Designing a minibinder for a Campylobacter fetus methyltransferase

The target is a class I SAM-dependent methyltransferase from Campylobacter fetus, possibly a single domain of it.

Target sequence: MINDLIKASYDEVLYRSNSYNMTCIDRLYEVAKMHGLSPRNPDNARVLEIGCASGGNIMGQAINHPNSHFIGIDLSDEQVKIGKEAICSIGIKNIELITMDICDLISIYKDKLSFDYIIVHGVYSWVPNEVRAAILESSRELLDDDGVALN

Starting binder sequence: LDERALQMLKDPNIRIIVLTYDEDGNPVYVLMLAYDDGIVYYIDADGNYREAPDEAFAEPLEPIIVRVRP

Co-folded model of the target and the binder:
Amino acid sequence: MINDLIKASYDEVLYRSNSYNMTCIDRLYEVAKMHGLSPRNPDNARVLEIGCASGGNIMGQAINHPNSHFIGIDLSDEQVKIGKEAICSIGIKNIELITMDICDLISIYKDKLSFDYIIVHGVYSWVPNEVRAAILESSRELLDDDGVALN
Amino acid sequence: LDERALQMLKDPNIRIIVLTYDEDGNPVYVLMLAYDDGIVYYIDADGNYREAPDEAFAEPLEPIIVRVRP
Repeated sequence: MINDLIKASYDEVLYRSNSYNMTCIDRLYEVAKMHGLSPRNPDNARVLEIGCASGGNIMGQAINHPNSHFIGIDLSDEQVKIGKEAICSIGIKNIELITMDICDLISIYKDKLSFDYIIVHGVYSWVPNEVRAAILESSRELLDDDGVALN
Repeated sequence: LDERALQMLKDPNIRIIVLTYDEDGNPVYVLMLAYDDGIVYYIDADGNYREAPDEAFAEPLEPIIVRVRP
């Protein structure tokens, strides 16, 4: 009984920890810093998430970094709408979710906006080869100097 | 590692960090500096400069791409 409760609690924490570690800009900052690179401080950064769904990954990060700006894109208008409603209900001011085809990213943002962090969340392993290429090219074209992209 | 990510290393302003595993199965980070003529030039987890054929990175690795200043 006690051991089963401890095991269930441990399994839940491990699962949540793995989710956060993969897509947290504070983590990306630390990894880049430990390799002698000069990533932008997460407290004053521009962040793009590709495949944001309803924005669950970046919503908490936007709350924790109120001087940073977060943009999430997803192909699913239904997911984006759900996320916009949650953002509005909570009152988060520094995040925007946009229904967008990943393949349009470069044409929309090149020469207009660059990012200090680019996060690909749950998309890379599931998409066709052509979309995977667009994700990688978007990271190359849309990262600012010292920018970091997790693909 | 995706071939397109390897080709990005031909750009001198690109670095790639990958999570890989040592011979004991421990997770380690490697800093990839360049790719030319089938050879990856990188810094291993101990901070030592290494060169290896791209087959050493054939596994499906998730790249952390960093743009550095010129």

All structures and binding outcomes here come from computed models of the complex, not from measurements.

Round 1. What does P63V, in the binder's last strand, do?

Result: The modelled interface improves greatly, and this design becomes the template, the base for further mutations. Like the proline, Val63 forms a backbone hydrogen bond with target Asn151, but binder Glu62 gains a salt bridge to target Arg27 and binder Ile64 reaches target Val31. Valine suits strands, so it probably seats its neighbors better.

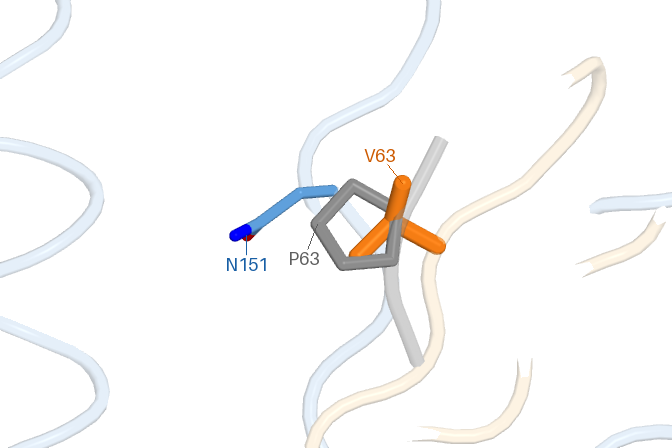
P63V beside target Asn151, with the old side chain gray, the new one orange and target residues blue. The close-ups each come from a single predicted structure, whose polar contacts are dashed; the description keeps to bonds found in a majority of the models.

Round 2. How does R69K, in the binder's tail, fare?

Result: Predicted binding is essentially unchanged, and the template stays. Lysine still lies against target Asp145 and Asp146 but lacks arginine's salt bridges to them, which apparently contribute little.

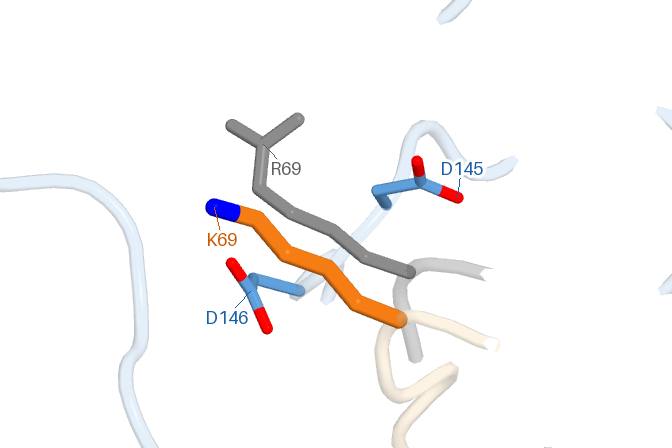
R69K with target Asp145 and Asp146.

Round 3. What follows from L6A, D11N, A34S and E59D together?

Result: Predicted binding is reduced, so the set is dropped. Neutral asparagine loses the salt bridge from binder loop residue Asp11 to target Arg140. The other positions have no steady target contact before or after, though indirect effects cannot be excluded.

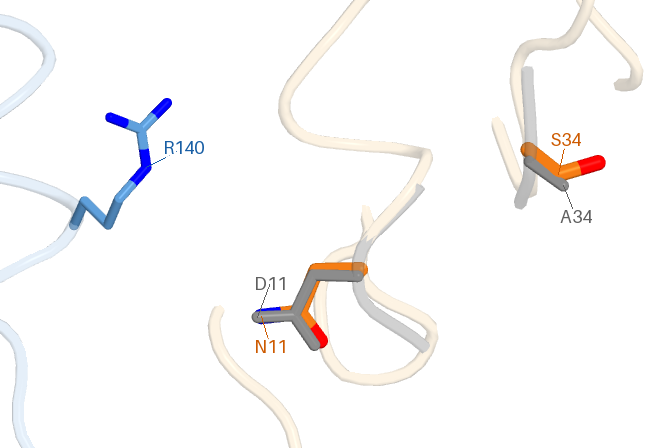
D11N and A34S with target Arg140.

Round 4. What happens with I64R in the last strand?

Result: The modelled interface deteriorates, and Ile64 stays. Isoleucine rests against target Leu28 and Val31. Arginine keeps Val31 and hydrogen-bonds to the backbone of target Arg27, but brings like charges together, while binder Glu62 loses its contacts with target Arg27 and Leu150. A positive charge seems ill suited to this greasy patch.

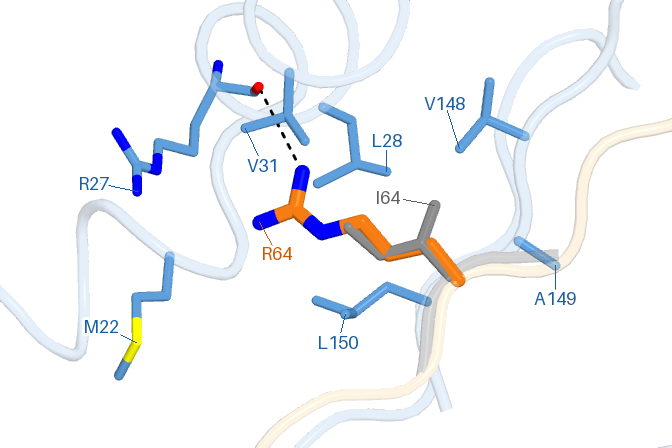
I64R with target residues including Arg27, Leu28 and Val31.

Round 5. How do R15Y, E62I, I65L and R69H fare together?

Result: This design is predicted to bind more weakly and is discarded. Binder Ile62 trades glutamate's Arg27 salt bridge and Leu150 contact for target Met22, and binder His69 touches target Asp145 without a salt bridge. Binder Leu65 keeps its backbone bond to target Ala149 and adds Ser139, while position 15 still only grazes target Leu37. Losing Glu62 is a plausible cause, but is not isolated.

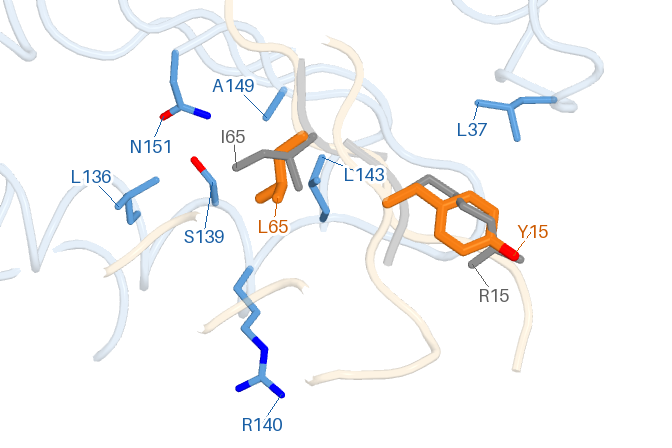
I65L and R15Y with target residues including Leu37, Ser139 and Ala149.

Round 6. What does I14W, in the binder's first strand, do?

Result: Predicted binding is improved, making this the template. Isoleucine has no steady target contact, whereas tryptophan lies against target Arg140 and Leu143. Its broad ring suits both arginine's flat charged group and a nonpolar leucine, which probably outweighs the loss of binder Asp11's salt bridge to Arg140. Binder Arg67 also gains a salt bridge to target Asp145.

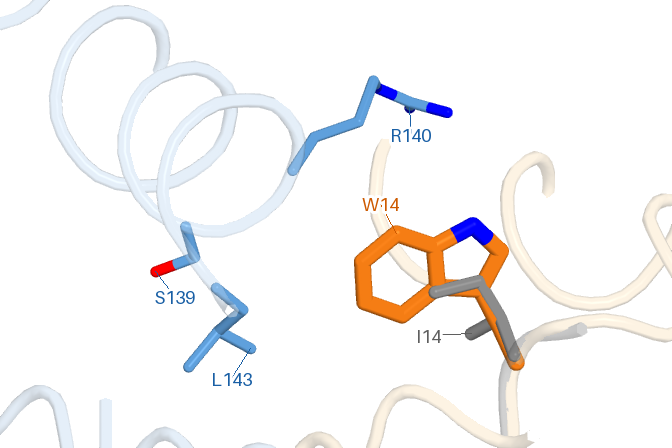
I14W with target Ser139, Arg140 and Leu143.

Round 7. What comes of combining N13R, L33T, D46N and R67K?

Result: The design is predicted to bind more tightly, and all these mutations enter the template. Binder loop position 13, previously without steady contact, now forms a salt bridge with target Asp145. Binder Lys67 gives up arginine's bridge to that residue but keeps its bonds to the backbone of target Leu143, Asp146 and Gly147. Binder Asn46 brushes target Asn3 and Ile6, and position 33 remains out of contact. No single mutation can be credited.

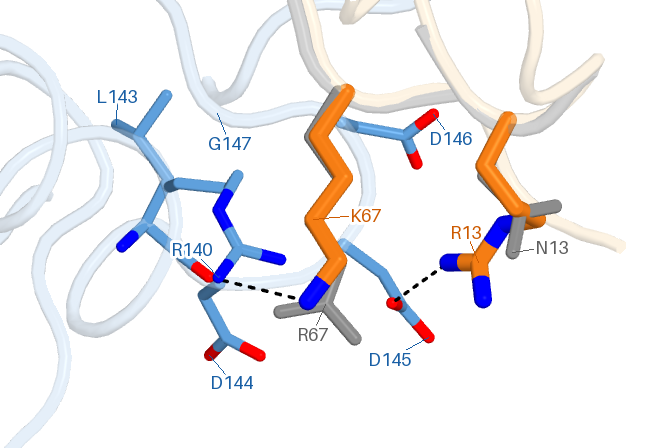
R67K and N13R with target residues including Leu143, Asp145 and Asp146.

Round 8. What is the effect of Y29I, L31N, E62D and R69N?

Result: Predicted binding is reduced, and the template is kept. In the binder's second strand, Tyr29 contacts target Tyr10, Arg27, Val31 and His35, and Leu31 also meets His35; their replacements only skim His35. The shorter binder Asp62 touches target Met22 instead of Arg27 and Leu150, and binder Asn69 forms no salt bridges. These losses may add up.

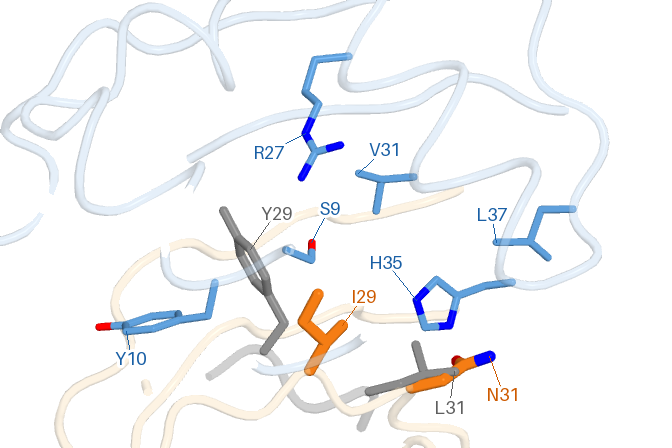
Y29I and L31N with target residues including Tyr10, Val31 and His35.

Round 9. How does the set W14I, R15K, N46D and K67R fare?

Result: The modelled interface deteriorates, so none is kept. Binder position 14 loses target Arg140 and Leu143, and positions 15 and 46 lose their faint contacts, although Arg67 regains its bridge to target Asp145. Given round 6, removing the tryptophan is the likeliest cause.

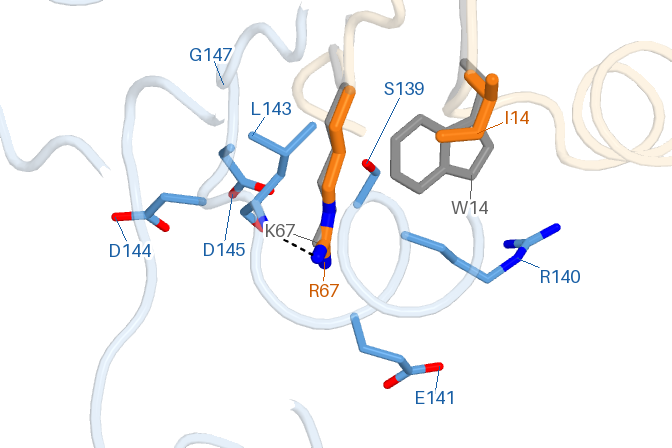
K67R and W14I with target residues including Arg140, Leu143 and Asp145.

Round 10. What does W14E do alone?

Result: Predicted binding is sharply reduced, and Trp14 stays. Glutamate forms a salt bridge with target Arg140 but gives up the ring's packing against Arg140 and Leu143. Covering this surface appears to matter more than matching its charge.

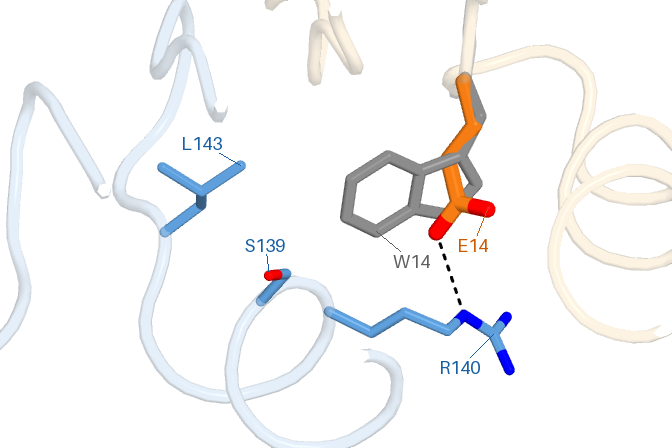
W14E with target Ser139, Arg140 and Leu143.

Round 11. What about P27V, T33N, N46D and D54E together?

Result: Predicted binding is about the same, so the template stands. Binder positions 27 and 46 lose marginal contacts, with target Leu14 and with Asn3 and Ile6 respectively. Positions 33 and 54 have no steady contact either way.

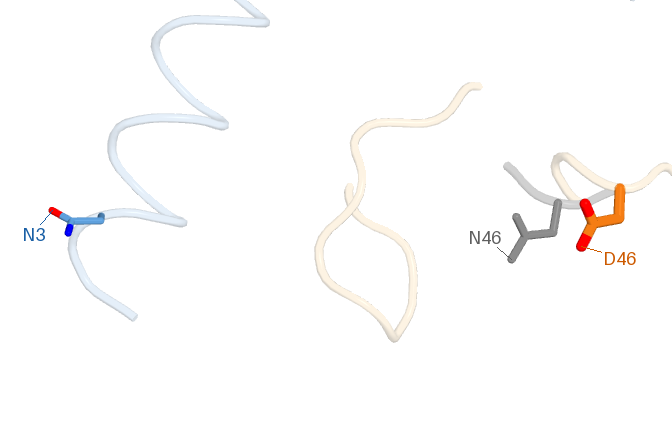
N46D with target Asn3.

Round 12. How does I64V fare in the last strand?

Result: The modelled interface neither improves nor deteriorates appreciably, and Ile64 is retained. Valine loses target Val31 and only grazes Leu28 and target residues 148 to 150. Alongside round 4, this suggests that nonpolar character matters more here than exact size.

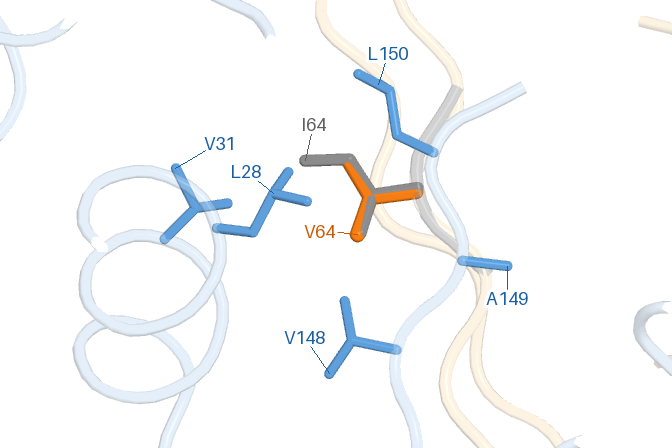
I64V with target residues including Leu28, Val31 and Leu150.

Round 13. What does Y29Q do in the second strand?

Result: Predicted binding is largely unchanged, and the template keeps Tyr29. Glutamine loses tyrosine's contacts with target Arg27 and Val31, but still meets Tyr10 and hydrogen-bonds to His35. That bond may compensate for the missing ring.

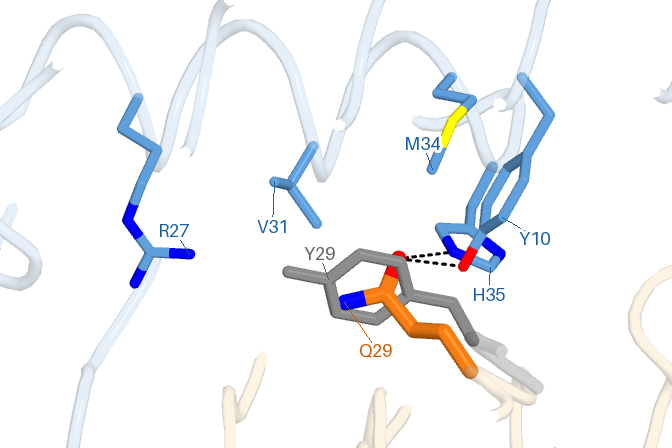
Y29Q with target residues including Tyr10, Arg27 and His35.

Round 14. What happens with R69A in the tail?

Result: The design is predicted to bind about as tightly as the template, which stays. Alanine loses the salt bridges but touches target Asp145, and its backbone hydrogen-bonds to target Asp146. As in round 2, the bridges look dispensable.

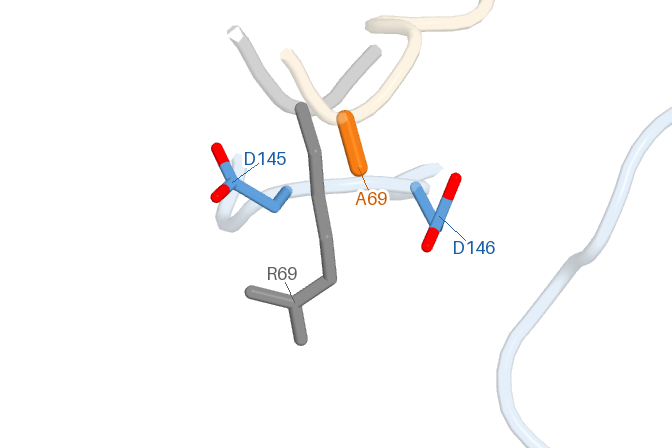
R69A with target Asp145 and Asp146.

Round 15. How do W14I, R15K, A45P and K67R fare together?

Result: This design is predicted to bind far more weakly and is dropped. Binder positions 14, 15 and 67 change as in round 9, and proline also removes the contact between binder loop residue Ala45 and target Tyr10. Its rigidity may deepen the loss, but it is never tested alone.

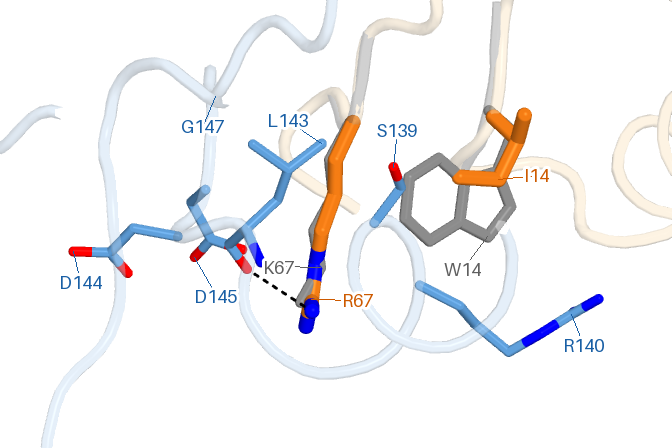
K67R and W14I with target residues including Arg140, Leu143 and Asp145.

Round 16. What does D2F, just before the binder's first helix, do?

Result: Predicted binding is reduced, so Asp2 stays. Aspartate hydrogen-bonds to target Tyr124, whereas phenylalanine finds no steady contact, and binder Arg4 loses its hydrogen bond to target Asn129. The small polar side chain probably helps position the helix.

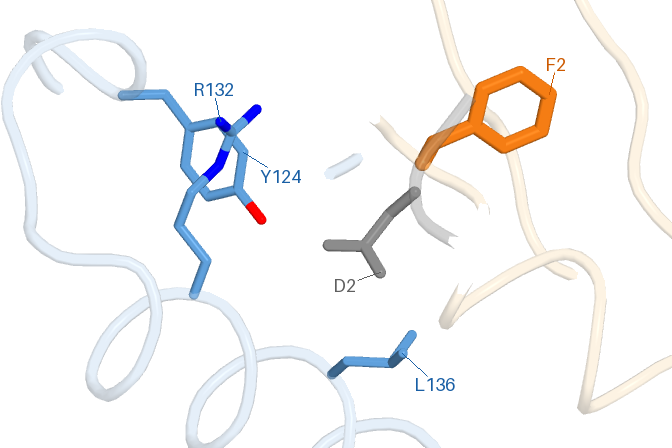
D2F with target Tyr124, Arg132 and Leu136.

Round 17. What follows from A45S, in a binder loop?

Result: Predicted binding hardly changes, and the template keeps Ala45. Serine leaves target Tyr10 and lightly touches Ile6, suggesting that alanine's contact is not essential.

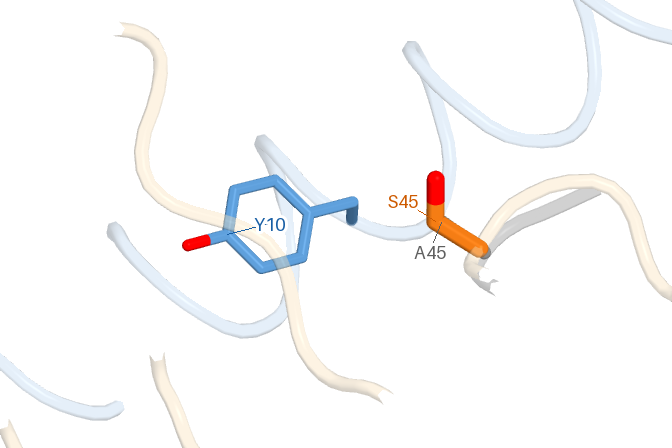
A45S with target Tyr10.

Round 18. What does K67P do in the last strand?

Result: The modelled interface deteriorates severely, and Lys67 stays. Proline touches target Leu143 and Asp145, but the bonds to the backbone of target Leu143, Asp146 and Gly147 vanish. Lacking a backbone NH, proline probably breaks the strand pairing. Farther away, binder Arg4 loses its bond to target Asn129, while binder Asp2 gains a salt bridge to target Arg132.

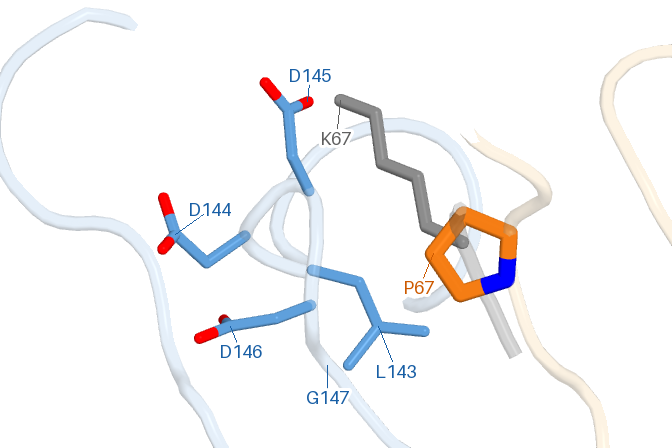
K67P with target residues including Leu143, Asp146 and Gly147.

Round 19. How does L31F fare in the second strand?

Result: Predicted binding is effectively unchanged, and Leu31 remains. Phenylalanine keeps the contact with target His35 and adds target Leu37, so there seems to be room for a ring but no clear reward.

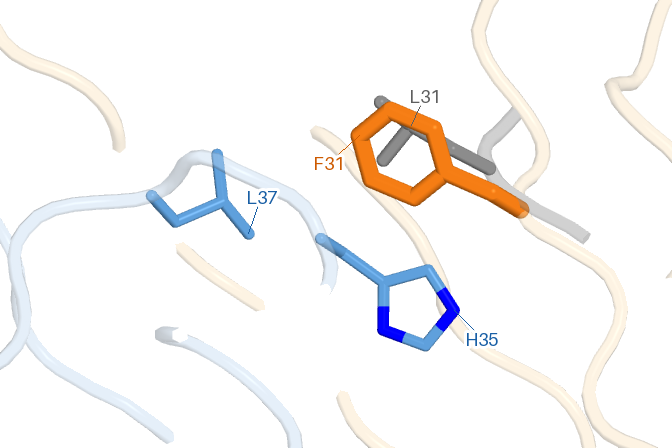
L31F with target His35 and Leu37.

The best design overall comes from round 7 and carries N13R, I14W, L33T, D46N, P63V and R67K. Its modelled interface is confident and greatly improved over the start.

Final binder sequence: LDERALQMLKDPRWRIIVLTYDEDGNPVYVLMTAYDDGIVYYIDANGNYREAPDEAFAEPLEVIIVKVRP

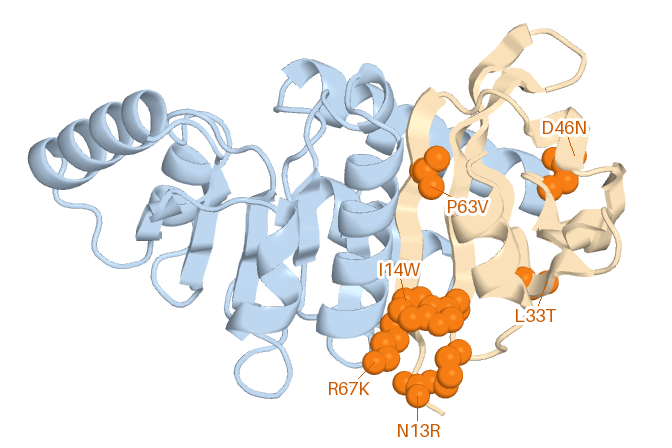
The final complex, with the target pale blue, the binder pale orange and side chains that differ from the start as orange spheres.

Above all, the predictions favor a regular strand at binder positions 63 to 67, paired with target residues 146 to 151. They favor valine at 63, isoleucine or valine at 64, and lysine or arginine at 67. Proline at 63 or 67 and arginine at 64 are best avoided.

They also favor tryptophan at binder position 14, covering target Arg140 and Leu143, over isoleucine or glutamate, and aspartate over phenylalanine at position 2, facing target Tyr124. Binder Glu62 opposite target Arg27 and binder Arg13 opposite target Asp145 look useful, although neither is tested alone. Binder positions 29 and 31, facing target His35, accept glutamine and phenylalanine respectively, and the salt bridges at position 69 add little to predicted binding.